# Design review: a minibinder against a DUF2577 domain

The binder covers a largely hydrophobic patch of β-strands on a DUF2577 domain-containing protein from Bacillales. Leucines, valines and aromatic rings make up most of this surface, which is bordered by loops, an aspartate and the target's C-terminal tail.

Target sequence: MLDIIKKASLGAVSNTNPVAFSYGQVTGAEPLQIQVDQRFVLSGSALVLPEAVTECRIELDGRQLLIRRGLEPGDRVLLLRMQGGQSYVVLDRLVDL

Starting binder, 93 residues: GDEERARRIVSLAIRAVNAGKRGDFRGMRAALRALAEIAPDIANVLAYHLLKANVAELGDERKRERLKRKLRSKDGPSDFTFEELMDMIAELQ

Binder helix 1 runs from the target's Gln83 and Val19, across Leu80, Val89 and Leu91, to Asp92. Helix 3 covers the target's Phe21 and Tyr23 and joins helix 4 in holding its terminal Leu97.

All structures and outcomes here are model-based predictions, untested by experiment. Each step edits the best design so far, called the reference, and is compared with it.

## Helix 1 and the target's tail

Step 1 is K21R: probably a neutral change in predicted binding. On helix 1, Lys21 rests against the target's Ala52 and forms a salt bridge with Asp92. Arginine keeps both and adds a hydrogen bond to the Ala52 backbone, but it approaches the target's positively charged Arg68, and binder Ile14 and Val17 lose touch with Val89 and Leu91. Gains and losses may cancel, and lysine stays.

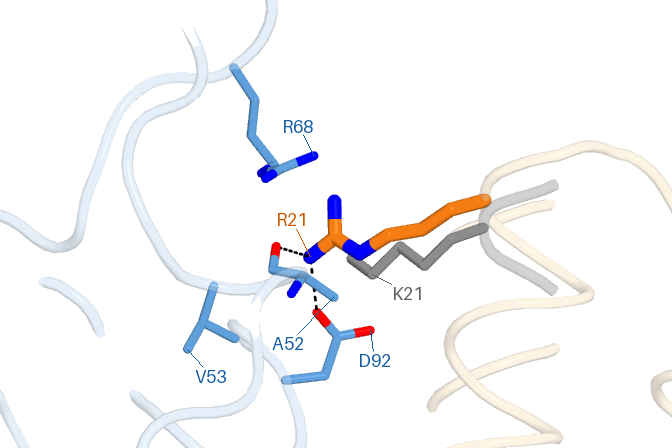
K21R near target Ala52, Arg68 and Asp92, with the old side chain gray, the new one orange and target residues blue. Each close-up shows one of several predicted models, with close polar atoms joined by dashes; the description keeps to bonds found in a majority of the models.

Step 2 compares the I9Y variant with the reference. Its predicted binding is worse. Ile9 on helix 1 lies against the target's Val19, a pairing of aliphatic side chains. The variant has no reliable bound structure, so it is only an inference that tyrosine is too large or polar here.

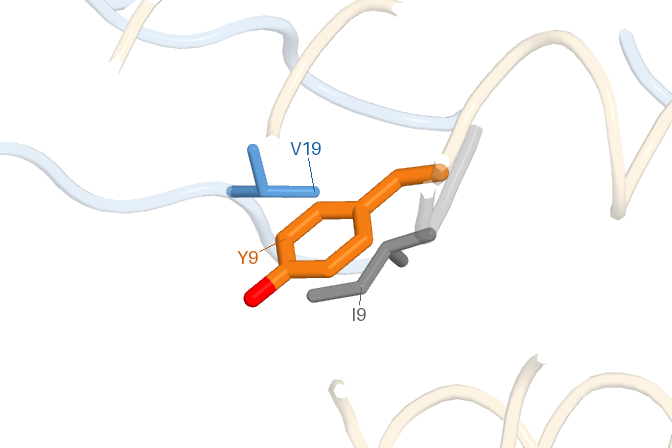
I9Y beside target Val19.

Engineered into the reference in step 3, K68L is predicted to loosen binding. Lys68 on helix 4 leans on the target's Leu97. Leucine might seem a natural partner, but the variant cannot be placed with confidence. Lysine's reach, or its charge near the end of the target chain, may matter.

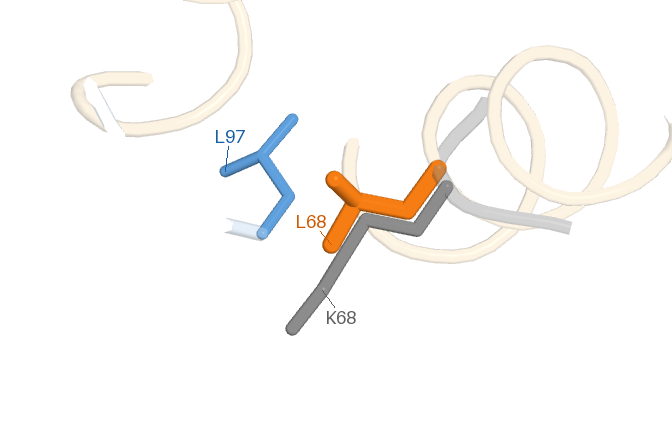
K68L beside target Leu97.

Step 4 pairs I14N with A53Y: probably a worse binder, by prediction. Ile14 on helix 1 contacts the target's Val89, while Ala53 on helix 3 only grazes Asp92 and Val95. The new side chains' positions are uncertain. Either the loss of a hydrophobic contact or the added bulk could be responsible.

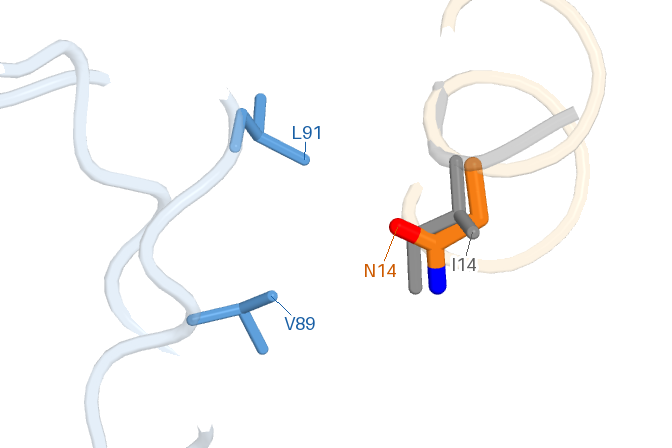
I14N near target Val89 and Leu91, with the variant laid onto the earlier design's pose.

Step 5 weighs V17F against the reference, and its computed binding is worse. Val17 on helix 1 fits against the target's Leu91 and Asp92. No dependable binding arrangement emerges with phenylalanine, which suggests that the ring needs more room than the site offers.

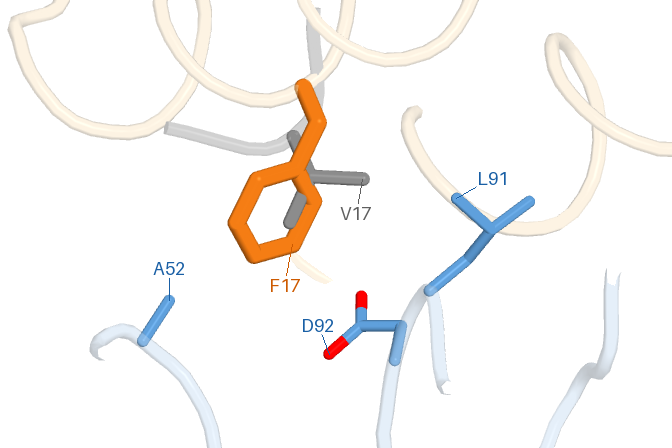
V17F near target Ala52, Leu91 and Asp92.

Introduced in step 6, A6V is expected to weaken binding. Ala6, early in helix 1, touches the target's loop residue Gln83. How the variant sits is unclear, but β-branched valine could crowd the loop and is less favorable in a helix than alanine. The starting design remains the reference.

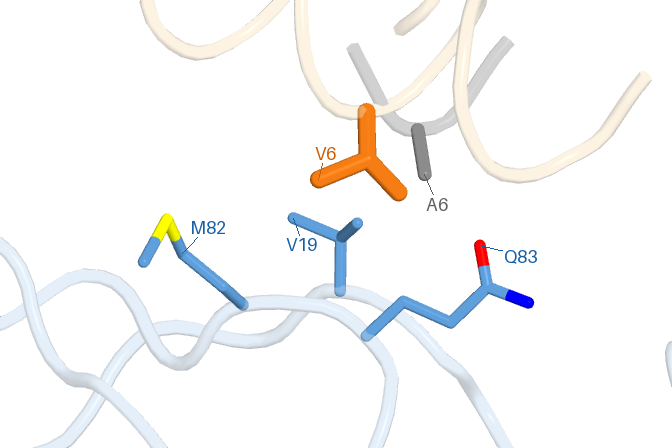
A6V near target Val19, Met82 and Gln83.

## A binder loop and the central strands

Step 7 is S78E: probably a far better binder, according to the prediction. Position 78 lies in a binder loop, and neither serine nor glutamate makes lasting contact with the target. Elsewhere, binder Ile14 trades the target's Val89 for Pro50, and Ala6 leaves Gln83. These shifts do not explain so large a gain. S78E is carried forward in the new reference.

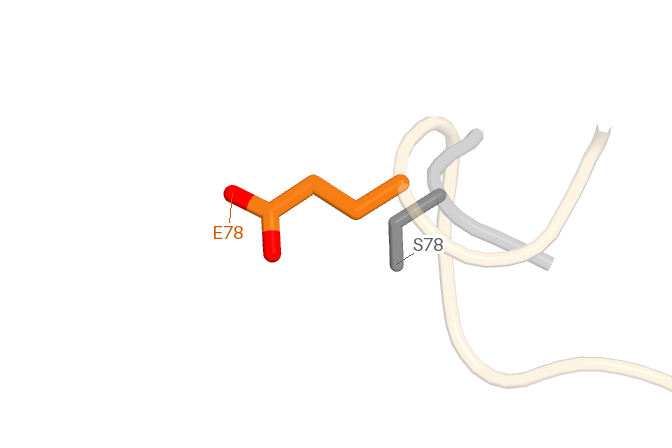
S78E, with no target residue close enough to be drawn.

Step 8 sets the variant with D2N and A13V against this reference. Its predicted binding is far worse. Both edits are on helix 1, where residue 2 only brushes the target's Gln83 in either form. Ala13 sits on the target's Leu91, and valine reaches Leu80 as well, but binder Ile9, Ile14 and Val17 lose their respective contacts with Val19, Pro50 and Asp92. Valine may prop the helix off the strands, although D2N cannot be excluded.

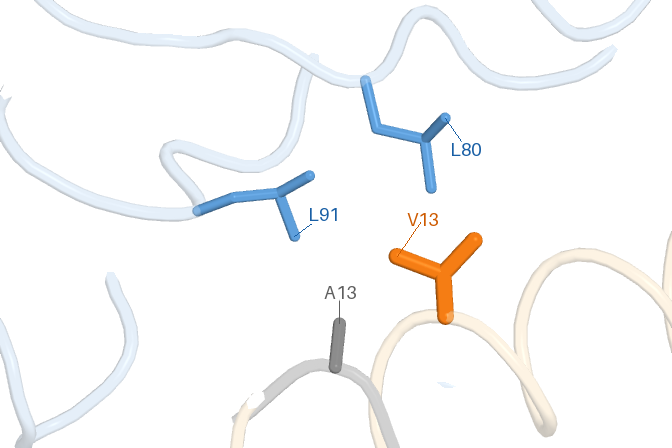
A13V beside target Leu80 and Leu91.

Built into the reference in step 9, V10I and K52F are predicted to loosen binding greatly. Val10 on helix 1 touches the target's Leu80, Met82 and Val89, whereas isoleucine gives up Leu80. On helix 3, Phe52 meets the target's Leu97 as lysine does. Binder Ile14 regains Val89, but Ile42 parts from Leu80 and Val55 from Leu97. Packing seems disturbed around both edits, so neither can be singled out, and neither is kept.

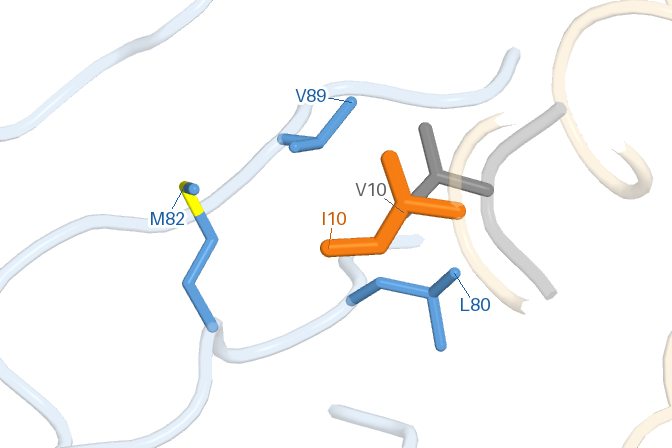
V10I among target Leu80, Met82 and Val89.

Step 10 is L46V: probably a better binder, as modelled. Leu46 on helix 3 lies against the target's Phe21, while valine contacts Leu91 instead. Binder Val45 picks up the target's Leu78, and Ile42 loses Leu80. The shorter side chain may let the helix settle more comfortably on the strands. L46V joins S78E in the reference.

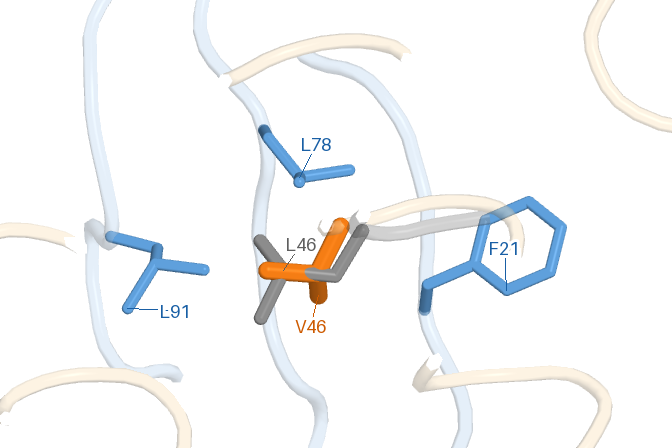
L46V near target Phe21, Leu78 and Leu91.

Step 11 assesses V17W together with K52M, and computed binding is worse. Binder Trp17 hydrogen-bonds to the target's Asp92 but lacks valine's contact with Leu91. Met52 lies along the target's Asp96 and Leu97, without lysine's hydrogen bond to the Val95 backbone. Although binder Ala53 gains Val95, Val10, Ala13 and Ile14 come away from the target's Val89, Leu91 and Pro50. Crowding at position 17 would agree with step 5, but the lost hydrogen bond may contribute. The reference is unchanged.

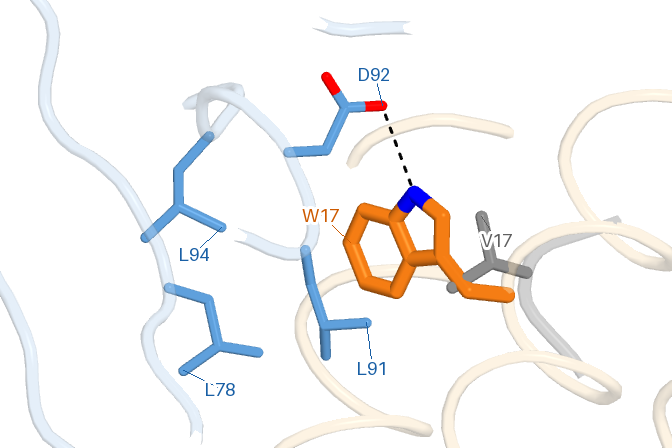
V17W near target Leu78, Leu91, Asp92 and Leu94, with the old binder laid onto the new pose.

## Around the rim of the patch

Engineered into the reference in step 12, R5E and D41E are predicted to tighten binding. Neither Arg5 on helix 1 nor Asp41 on helix 3 engages the target consistently. Glu5 now rests on the target's Pro18, and Glu41 on Phe21. Binder Ala6 and Ile9 also reach Pro18 and Ile42 gains Ala20, while Val45 and His49 release Leu78. The new contacts involve packing, with no new salt bridge, so a closer fit along this edge is a plausible cause. Both edits are carried forward.

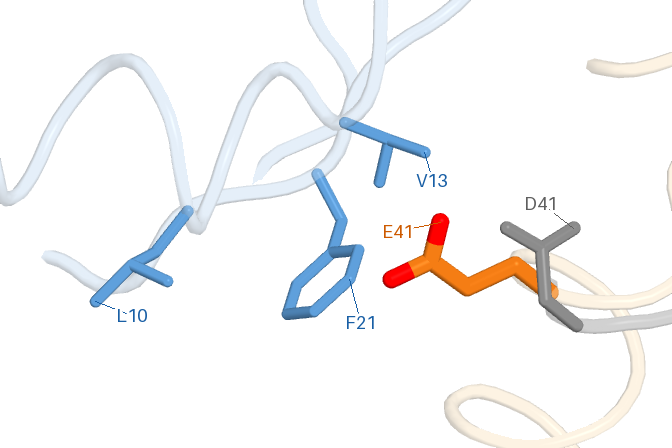
D41E near target Leu10, Val13 and Phe21.

Step 13 is A56S: probably neutral for modelled binding. On helix 3, alanine and serine alike only skim the target's Val95 and Leu97. Binder Leu71 gains a contact with Leu97 to no evident benefit. This peripheral site seems to tolerate a small hydroxyl group, and the reference keeps alanine.

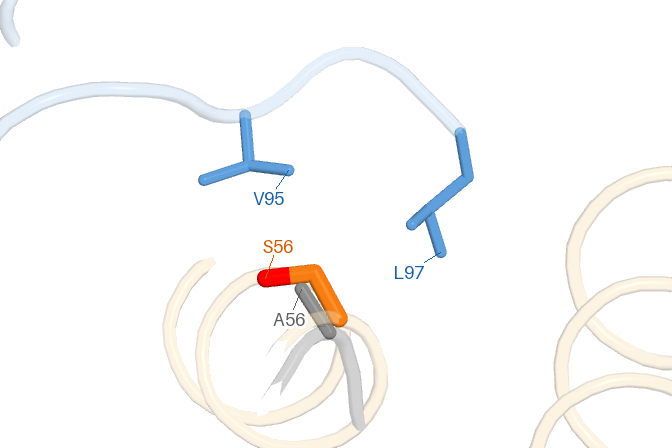
A56S near target Val95 and Leu97.

Step 14 compares the variant carrying A13L and N18H with the reference. Its predicted binding is far worse. On helix 1, Ala13 faces the target's Leu91, while Asn18 hardly reaches Ala52. The variant yields no trustworthy complex. As in step 8, enlarging residue 13 accompanies a large loss, which points to a tight space, though a second edit again clouds the cause.

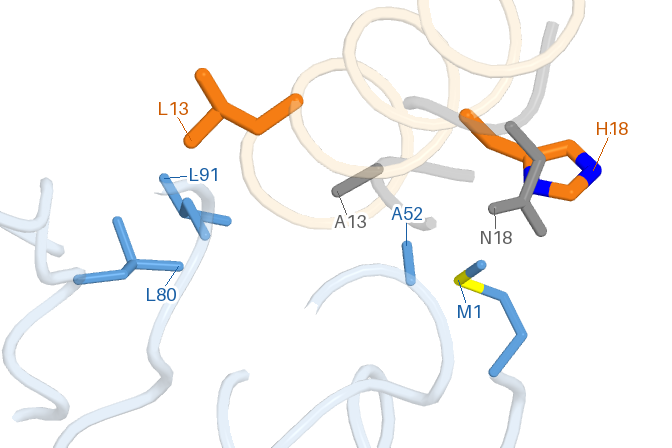
A13L and N18H with target Met1, Ala52, Leu80 and Leu91.

Placed in the reference in step 15, K21Y is expected to loosen binding. Binder Lys21 pairs with the negative charge of the target's Asp92. Tyrosine offers it a hydrogen bond instead and leans on Ala52. Since arginine preserves both the salt bridge and predicted binding in step 1, positive charge appears to be what counts here. Lysine stays.

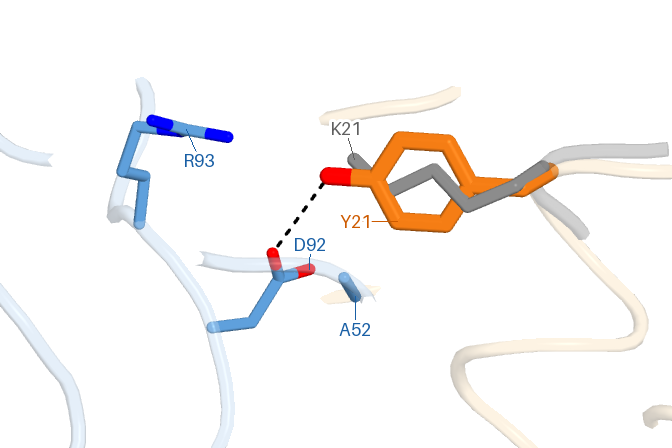
K21Y near target Ala52, Asp92 and Arg93.

Step 16 combines E5Q and E41D: probably a neutral change, by prediction. Binder Gln5 retains the contact with the target's Pro18, while the restored Asp41 exchanges packing against Phe21 for a hydrogen bond to the target's Asn17. The glutamates therefore look replaceable as a pair. The gain in step 12 may owe more to removing Arg5, although no variant isolates that edit. The reference keeps both glutamates.

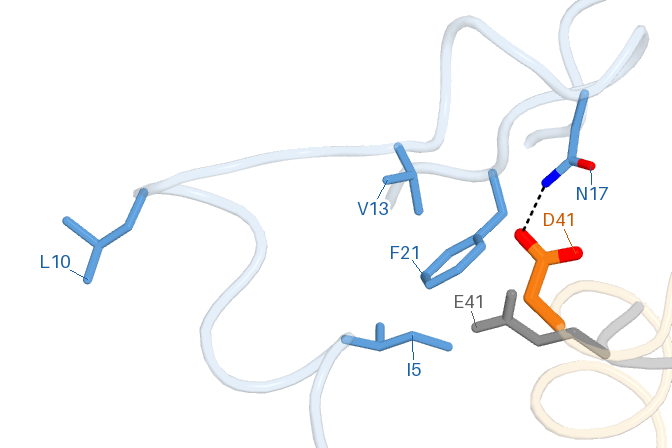
E41D near target Val13, Asn17 and Phe21.

## The interface as a whole

The best design is the reference from step 12, carrying R5E, D41E, L46V and S78E. It is predicted to bind far better than the start, and its interface is modelled with confidence.

Final sequence: GDEEEARRIVSLAIRAVNAGKRGDFRGMRAALRALAEIAPEIANVVAYHLLKANVAELGDERKRERLKRKLRSKDGPEDFTFEELMDMIAELQ

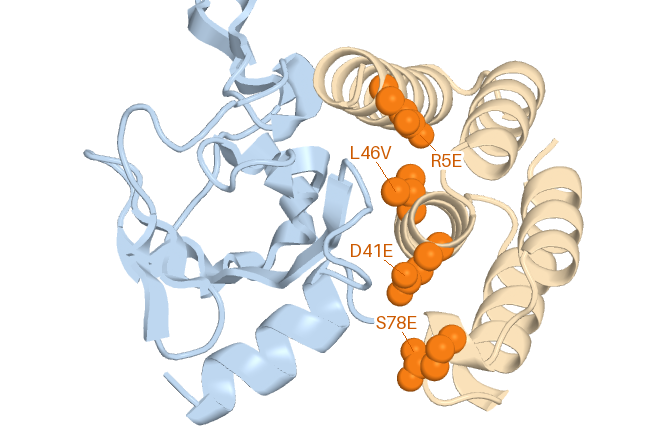
The whole final complex, with the target pale blue, the binder pale orange and side chains that differ from the start as orange spheres.

Over the strands, the predictions favor compact aliphatic side chains. On helix 1, Ala6 and Ile9 cover the target's Pro18 region, Val10 meets Val89, Ile14 meets Pro50, and Ala13 and Val17 share Leu91. On helix 3, Ile42 and Val45 cover the target's Phe21, and valine is preferred to leucine at position 46.

At the rim, they favor longer polar side chains: a positive charge at binder position 21 for the target's Asp92, Lys52 and Lys68 along the tail, and glutamate or glutamine at position 5. Glutamate is strongly favored over serine at position 78, for reasons the contacts leave open. Binder His49 and Arg72 hydrogen-bond to the target's Tyr23 and Leu97 backbone, respectively, but no edit tests them.

The predictions argue against aromatic rings at binder positions 9, 17 and 21, valine at 6 and leucine at 68. With less certainty, because the edits come in pairs, they also discourage enlarging residues 10, 13 or 53, making 14 polar or making 52 hydrophobic. Overall, they favor a helix 1 that lies close to the target, without added bulk on its binding face.